The binder covered a surface of poly [ADP-ribose] polymerase made mostly of loops, with short stretches of strand and helix between them. Polar and charged side chains lay there alongside aromatic and aliphatic ones. All structures and outcomes described here were predicted by a model, and none was measured in an experiment.

Target sequence: MQYEWAEDDFDLPAGLSRLGHDEPVSGRKYVMYHGTTRQNAEAILTSGFRQSADGMLGRGVYLSRDLKKASCYPIGHPESDRAVIKVSVDVGKVIAINRQNHPYQKTWHDLGYDTAWVPPNCGMVRSGLEEDCVWDPDRIQIINIINPRPAHAYGYK

Starting binder, 67 residues: MSKKIDYKKFLKFILKYPEVSDSLKGLVKELLKIKDKKAFLDAYFEEGQGYAFELEDAYEDYEEAEQ

Modelled complex:
């Protein structure tokens, strides 16, 4: 069975913007997404986001800029049991980390940055994955949860 | 039907996968010590969020090897 991931097209609240693949403007608020299991999404609604202790950009909360990419996570988890959390992020001071072994790849927060961004197709990883990592979970406000819905049409892979 | 992954088998594959960072291999070693299934899955999903790119690449190779 195929699934689709759709969000309502209501206008965004004042002061909240969508990002394309551009560098976030420091101090602004942006829509982002977090893909996880349905169970973990419920836990996040109850208790808030928690930092991952480590990762490609070190400690923080890892977020995607678009719904489609977020819906692919967690890797290998059944799509019917995934959920995407739509959030508002106060990005604070932003740094671009555009290659492996960048001097600040995991230490950017110690240097005063609030969000680290890996631009798409910048050579950091073979897949070209774009990612944002936000240090402080308090910068993240939950807007809603998006659940997968069975698709009515077929004919592709 | 959705395909169900054997997470412990996949994680053991990652330990032998040369393209994965030392930090992810370290995490995997700690995860494999967790015997309680719920605790293991909770830790995998929570701590794995920062490794999406590595997990995606490794999973593609893992699935190919399982054919």
């Amino acid at each position: 069975m195929q699934y689709e991931w759709a969000e309502d097209d209501f206008d965004l609240p004042a002061g909240l913007s969508r990002l394309g693949h551009d560098e976030p403007v420091s101090g602004r608020k942006y829509v982002m997404y977090h893909g996880t299991t349905r169970q973990n999404a419920e836990a996040i609604l109850t208790s808030g986001f928690r930092q991952s202790a480590d990762g490609m950009l070190g400690r923080g909360v890892y977020l995607s800029r678009d719904l489609k990419k977020a819906s692919c996570y967690p890797i290998g988890h059944p799509e019917s049991d995934r959920a995407v959390i739509k959030v508002s992020v106060d990005v604070g001071k932003v740094i671009a980390i555009n290659r492996q072994n960048h001097p600040y790849q995991k230490t950017w927060h110690d240097l005063g940055y609030d969000t680290a961004w890996v631009p798409p197709n910048c050579g950091m990883v073979r897949s070209g994955l774009e990612e944002d990592c936000v240090w402080d979970p308090d910068r993240i406000q939950i807007i809603n949860i998006i659940n997968p819905r069975p698709a009515h049409a077929y004919g592709y892979k | 039907m959705s395909k169900k992954i054997d997470y412990k088998k996949f994680l053991k594959f990652i330990l032998k996968y040369p393209e994965v960072s030392d930090s992810l291999k370290g995490l995997v070693k700690e995860l494999l010590k967790i015997k309680d299934k719920k605790a293991f899955l909770d830790a995998y999903f929570e701590e794995g969020q920062g490794y999406a790119f590595e997990l995606e690449d490794a999973y593609e190779d893992y699935e190919e090897a399982e054919q």

The binder made most of its contacts through helix 3, helix 4 and the loop joining them. Each round mutated the template, meaning the best design up to that point, and was compared with it.

In round 1, G50A and F53L were predicted to stabilize the complex greatly. In helix 4, Phe53 had rested against target Met56, Val125 and Leu129; leucine kept those neighbors and added Val118, Glu130 and Glu131, suggesting that a branched chain fitted better than a flat ring. Ala50, in the connecting loop, kept its backbone hydrogen bond to target Met56 and also touched Tyr62. Both mutations entered the template.

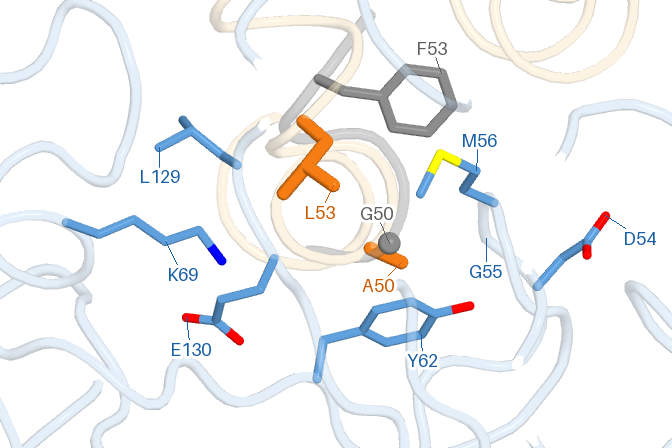
F53L and G50A near target Met56, Tyr62, Leu129 and Glu130, with old side chains in gray, new ones in orange and target residues in blue. The close-ups each come from a single predicted structure, whose polar contacts are dashed; the description keeps to bonds found in a majority of the models.

Round 2 paired F45M with Y51K, and the variant was predicted to bind far worse. Phe45 in helix 3 had lain against target Thr37, Pro74 and His77, and the loop residue Tyr51 against target Asp54 and Gly55. With both rings replaced by flexible chains, the binder could not be placed reliably, so the new contacts were unknown.

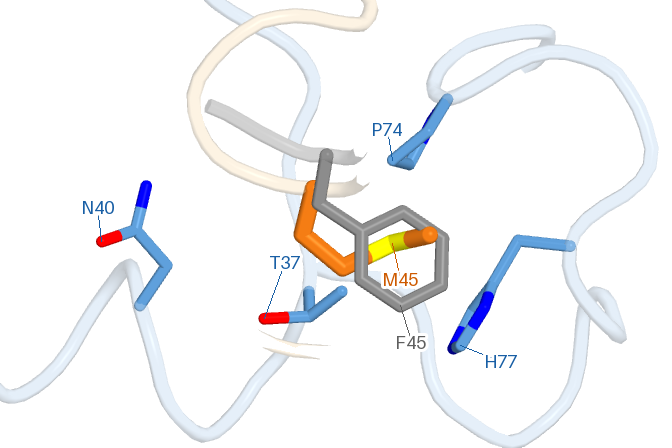
F45M with target Thr37, Asn40, Pro74 and His77.

F45D and A50G, in round 3, were computed to be highly favorable. Where phenylalanine had offered only nonpolar contact, Asp45 hydrogen-bonded to target Thr36 and Thr37, including the Thr37 backbone, while its own backbone bonded to Tyr73. A short carboxylate plausibly suited this cluster of polar groups. Restoring Gly50 gave up the contact with target Tyr62 but preserved the backbone bond. This design became the template.

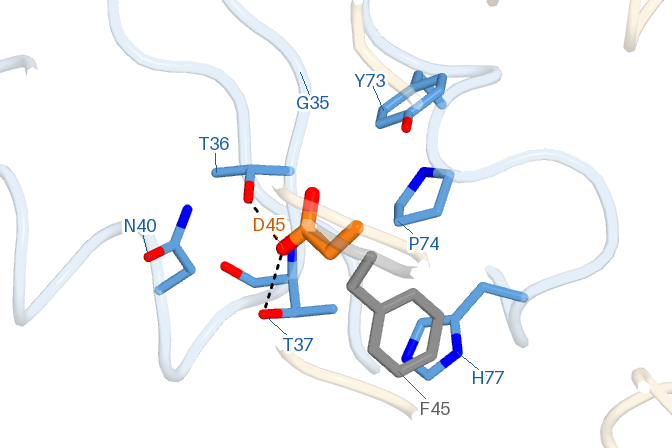
F45D among target Thr36, Thr37, Tyr73 and Pro74.

Round 4 introduced L41Y and Y51L, which were predicted to destabilize the complex severely. Leu41 in helix 3 had nestled against target Thr37 and His77, whereas the larger tyrosine found no lasting partner. Leu51 only grazed target Asp54, perhaps because it lacked a flat face to lay along the loop there.

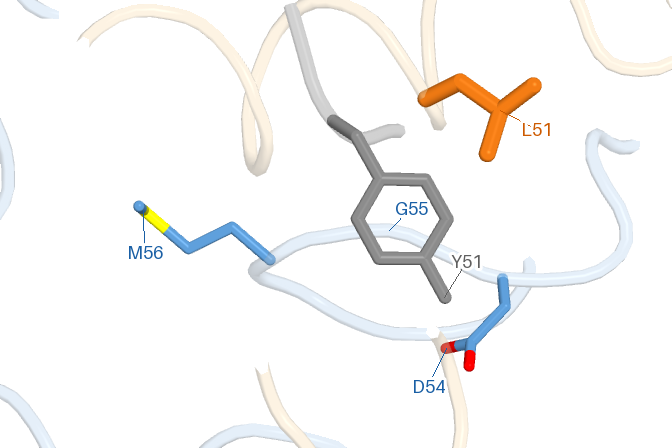
Y51L beside target Asp54, Gly55 and Met56.

With K4L and Q49Y in round 5, the binder was predicted to bind much worse. Leu4, near the N-terminus, still met target Pro78. Tyr49 in helix 3 reached target Tyr62 and kept a bond to the Gly35 backbone, but the hydrogen bonds this position had made to His34 and Tyr73 disappeared. Added aromatic surface apparently did not make up for them.

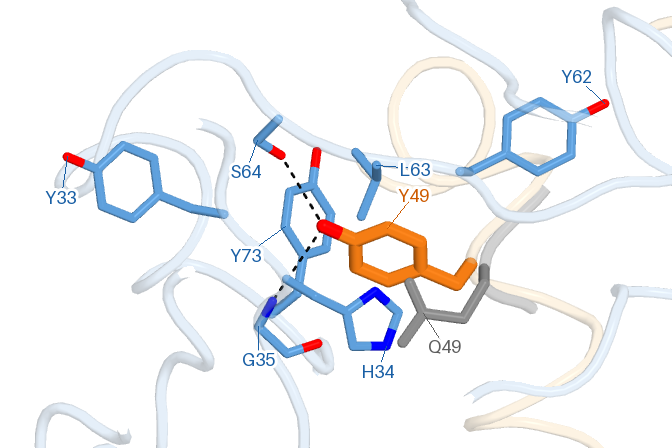
Q49Y among target His34, Gly35, Tyr62 and Tyr73.

The round 6 mutations, D45S and E46N, were computed to be strongly unfavorable. Ser45 retained the backbone bond to target Tyr73 but no longer engaged either threonine. Next door, Glu46 had formed a salt bridge with target Arg50, and neutral asparagine hydrogen-bonded to Asn40 instead. Either lost carboxylate could have accounted for the decline.

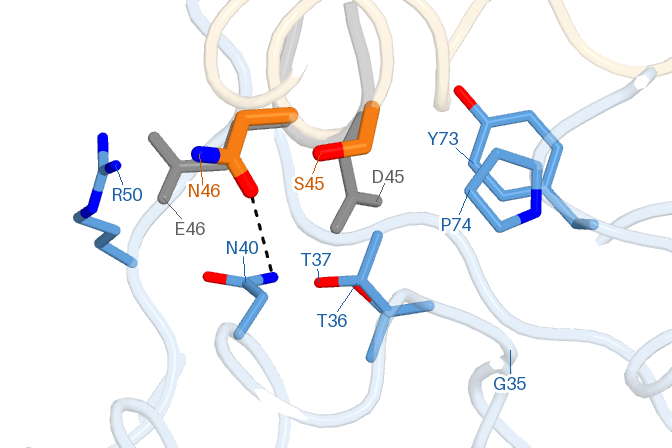
D45S and E46N near target Thr36, Thr37, Asn40 and Arg50.

In round 7, D45L and Q49L were predicted to destabilize the complex markedly. Leu45 returned to the contacts phenylalanine had made, with target Thr37, Pro74 and His77, and Leu49 merely brushed its surroundings. Leucine side chains cannot hydrogen-bond, so the polar groups of the target's His34 to Thr37 strand probably went unsatisfied.

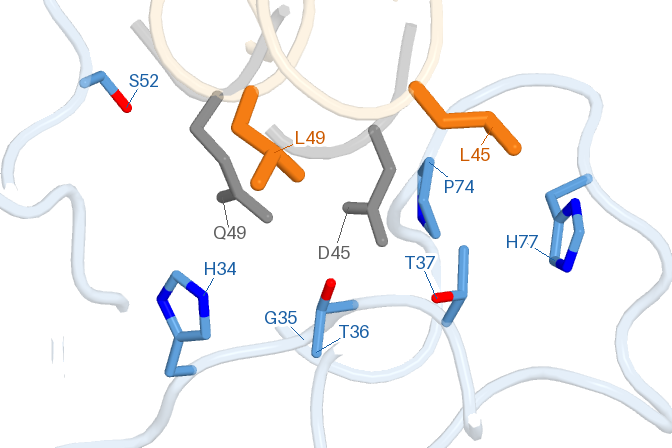
D45L and Q49L with target His34, Gly35, Thr36 and Thr37.

Round 8 exchanged the neighboring acids through D45E and E46D, and the result was predicted to bind worse. Asp46 maintained the salt bridge to target Arg50. The longer Glu45 bonded to target Thr36 and Asn40 but lost the hydrogen bonds to Thr37. Since charge was unchanged, side-chain reach seemed to matter.

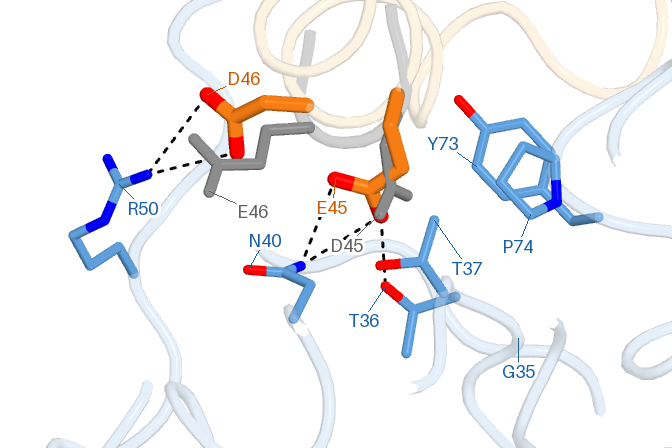
D45E and E46D near target Thr36, Thr37, Asn40 and Arg50.

Y7W and D57E followed in round 9 and were computed to be very unfavorable. Tryptophan in helix 1 lay against target Gly76 and His77 without tyrosine's hydrogen bond to the histidine. In helix 4, Glu57 still reached the backbone of target Arg126 and Ser127, but dropped other bonds to those residues that Asp57 had made. Both larger residues may have fitted their polar partners less precisely.

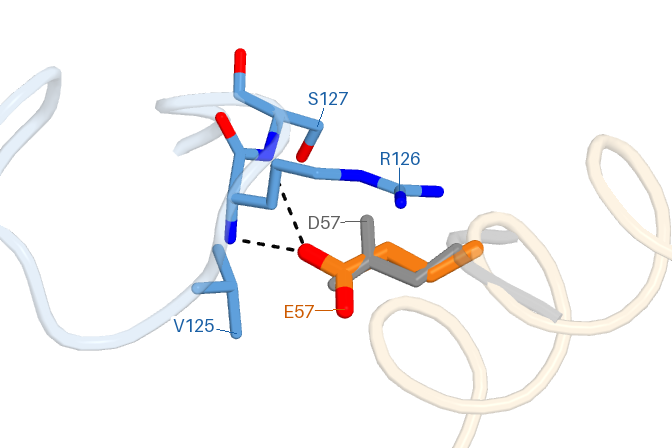
D57E beside target Val125, Arg126 and Ser127.

Round 10 combined M1Q and E56M, which were predicted to stabilize the complex. The binder's Met56, in helix 4, kept glutamate's contacts with target Ile75 and Leu129 and added Lys69. Replacing a charge with a flexible nonpolar chain made sense between such hydrophobic neighbors. However, Gln1 also gained contact with the target's Met1, and binder Ser2 engaged target Pro78 and Ser80, so the credit could not be assigned. Both mutations were carried forward.

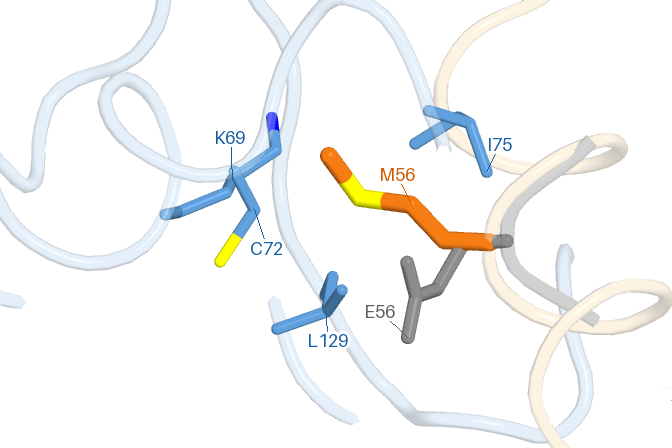
E56M among target Lys69, Cys72, Ile75 and Leu129.

The round 11 variant, Y7S with L53V, was predicted to bind far worse. Ser7 bonded to the backbone of target Gly76 but left His77, and the shorter Val53 lost touch with target Val125 and Glu130. Both side chains were probably too small to span their sites.

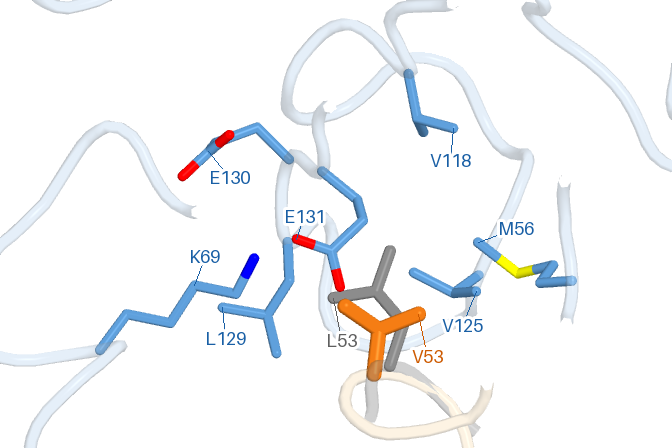
L53V with target Met56, Val125, Leu129, Glu130 and Glu131.

In round 12, L53Y and E54Q were predicted to destabilize the complex substantially. Tyr53 hydrogen-bonded to the backbone of target Glu130 and reached Lys69, but lost contact with target Met56, as though the ring could not sit where leucine had. Binder position 54 had hardly met the target as glutamate and made no persistent contact as glutamine.

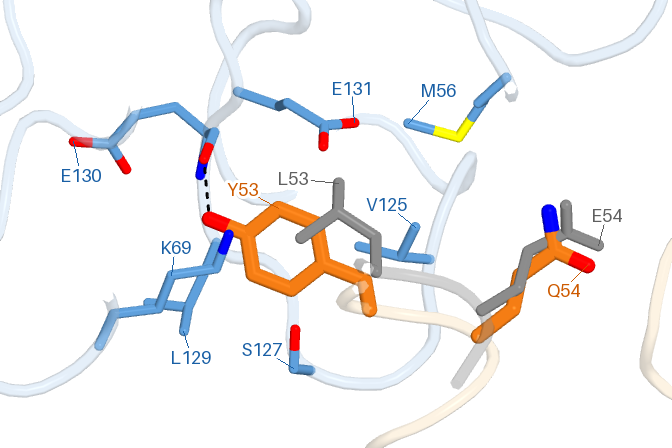
L53Y and E54Q near target Met56, Lys69, Leu129 and Glu130.

K38E and D45S, in round 13, were computed to be unfavorable. Lys38 in helix 3 had only skimmed target Gln39, and glutamate stayed clear of the target. Ser45 found a hydrogen bond to target Asn40 but again left Thr36 and Thr37. This time binder Glu46 was intact, which pointed more directly to the value of Asp45.

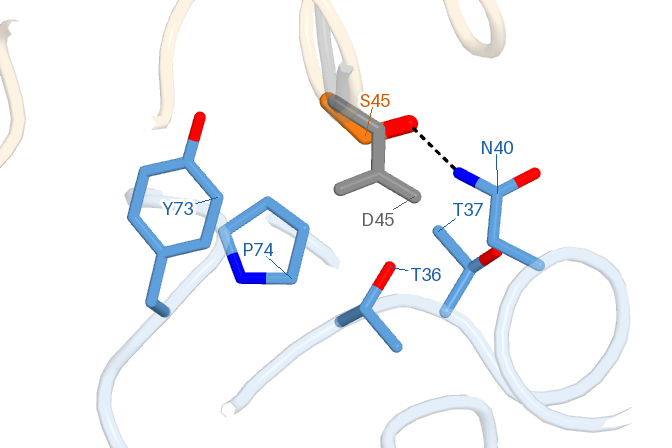
D45S near target Thr36, Thr37 and Asn40.

Round 14 brought L55Y and M56W, and the design was predicted to bind much worse. Leu55 had sat at the fringe of target Tyr73 and Ile75, with the binder's Met56 between target Lys69, Ile75 and Leu129. No dependable binding position emerged for the variant, so crowding by the adjacent rings remained a conjecture.

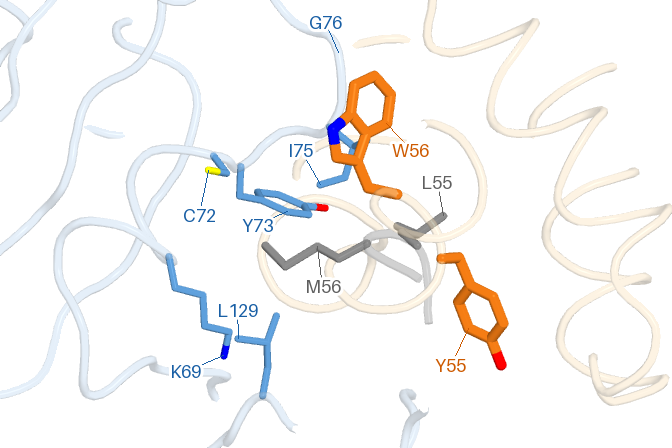
M56W and L55Y, laid onto the earlier design's pose, near target Lys69, Tyr73, Ile75 and Leu129.

In round 15, Y7F and Y51Q were predicted to destabilize the complex. Phe7 stayed against target His77 but had no hydroxyl with which to bond to it. Gln51 kept contact with target Gly55 and lost Asp54, as did binder Ser23. A new salt bridge between binder Glu19 and target Arg126 evidently did not compensate.

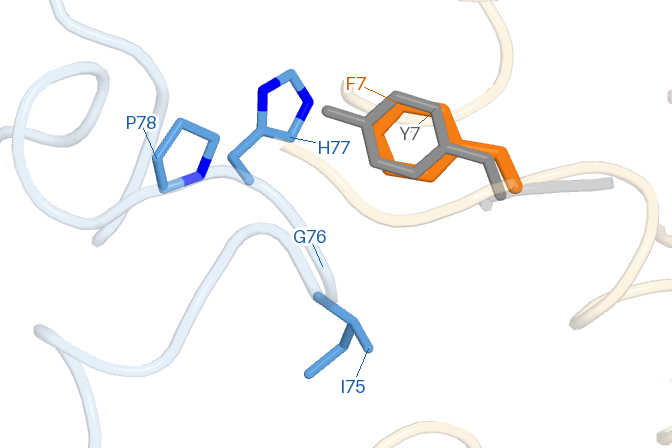
Y7F beside target Gly76, His77 and Pro78.

Round 16 restored starting residues with Q1M and L53F, a combination computed to be highly unfavorable. The binder's Met1 scarcely reached the target's N-terminus. Phe53 touched the same target residues as leucine, so its contacts did not explain the loss. Elsewhere, hydrogen bonds from binder Ser2, Ser23 and Asp45 disappeared, hinting that the ring might have shifted the whole binder.

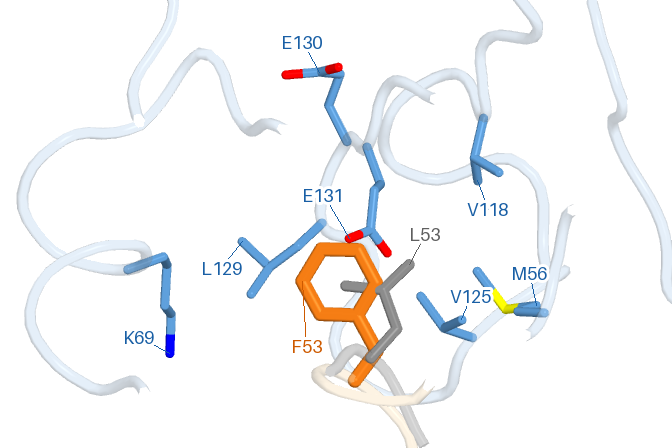
L53F among target Met56, Val125, Leu129, Glu130 and Glu131.

With K4I and Y51E in round 17, the binder was predicted to bind far worse. The contacts of Lys4 with target Pro78 and of Tyr51 with target Asp54 and Gly55 gave way to an uncertain arrangement. Repulsion between Glu51 and that aspartate was possible, but lysine, leucine and glutamine had also accompanied declines here, making loss of the ring the common feature.

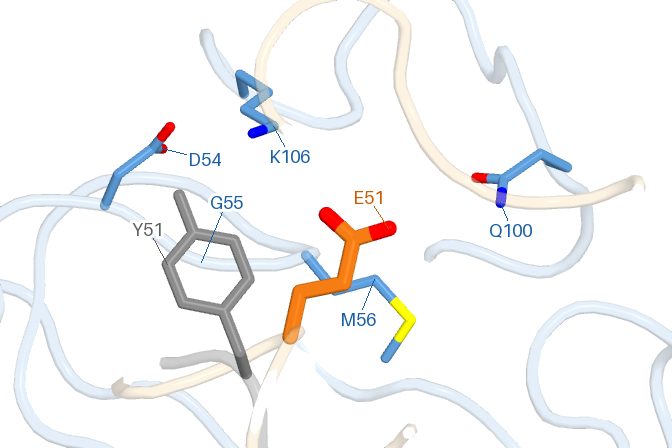
Y51E near target Asp54, Gly55 and Lys106.

D45N and G50D, in round 18, were predicted to destabilize the complex greatly. Although asparagine resembles aspartate in shape, Asn45 only rested against target Thr37 and Pro74, with no hydrogen bonds. Asp50 kept the backbone bond to target Met56 and added contacts with Ser52 and Tyr62. The site at position 45 seemed to need a carboxylate, though strain from replacing the loop glycine could also have contributed.

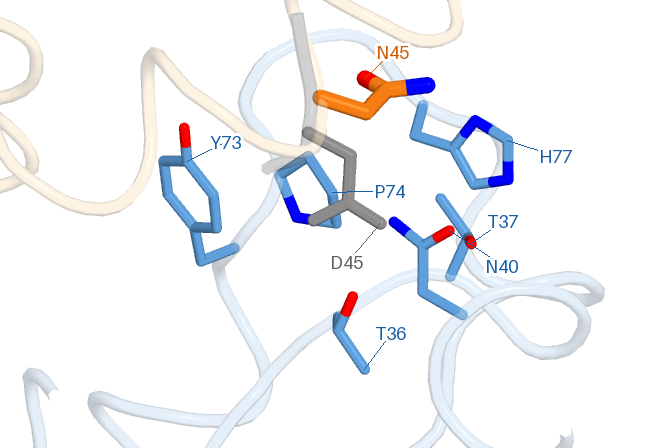
D45N with target Thr36, Thr37, Tyr73 and Pro74.

Round 19 made M56F and Y59D, which were computed to be strongly unfavorable. Both helix 4 residues had leaned on target Ile75, and the variant could not be positioned with any certainty. A rigid ring at 56 may have fitted poorly, and a charge at 59 would be an unlikely partner for isoleucine.

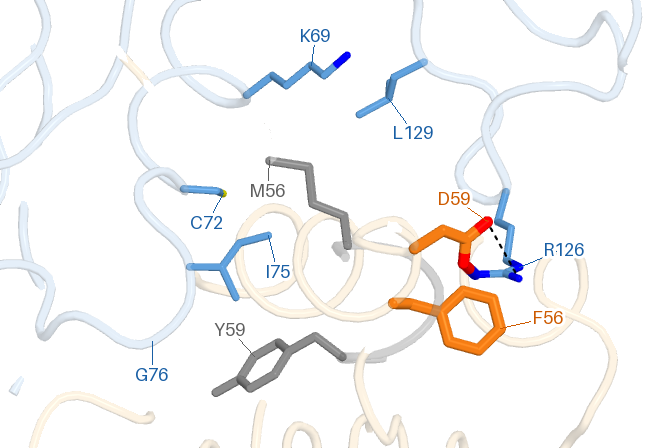
M56F and Y59D near target Lys69, Ile75 and Leu129.

The best design overall was the template from round 10, carrying M1Q, F45D, F53L and E56M. It was predicted to bind far better than the starting binder, with a confidently modelled interface.

Final binder: QSKKIDYKKFLKFILKYPEVSDSLKGLVKELLKIKDKKAFLDAYDEEGQGYALELMDAYEDYEEAEQ

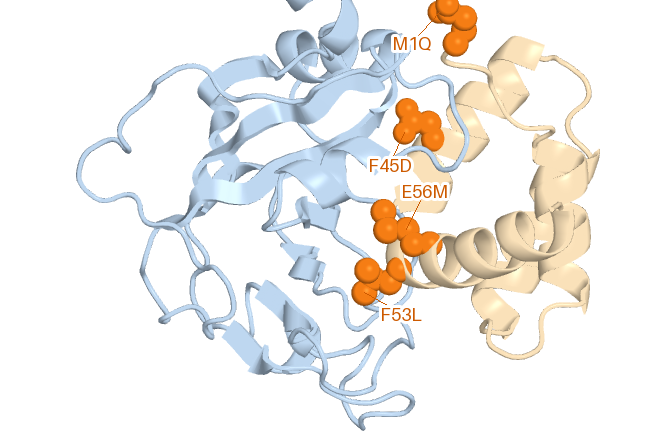
The whole final complex, with the target in pale blue, the binder in pale orange and side chains that differ from the start as orange spheres.

Because mutations came in pairs, each preference was an inference. The predictions favored a polar helix 3, with Asp45 bonded to target Thr36 and Thr37, Gln49 to His34 and Gly35, and an acid at 46 facing Arg50. On helix 4 they favored medium-sized nonpolar chains: Leu53 against target Met56, Val125 and Leu129, and methionine at 56 beside Ile75. Asp57 anchored that helix to target Arg126 and Ser127. Around this core, the preferred design kept Gly50 and Tyr51 along the target's Asp54 to Met56 loop, Tyr7 and Leu41 at His77, and Tyr59 on Ile75.

The predictions argued against longer, neutral or nonpolar replacements for Asp45, against giving up the hydrogen bonds of Gln49, and against removing the tyrosines at 7 and 51. They also disfavored shortening Leu53 and placing aromatic rings at 53 or 56.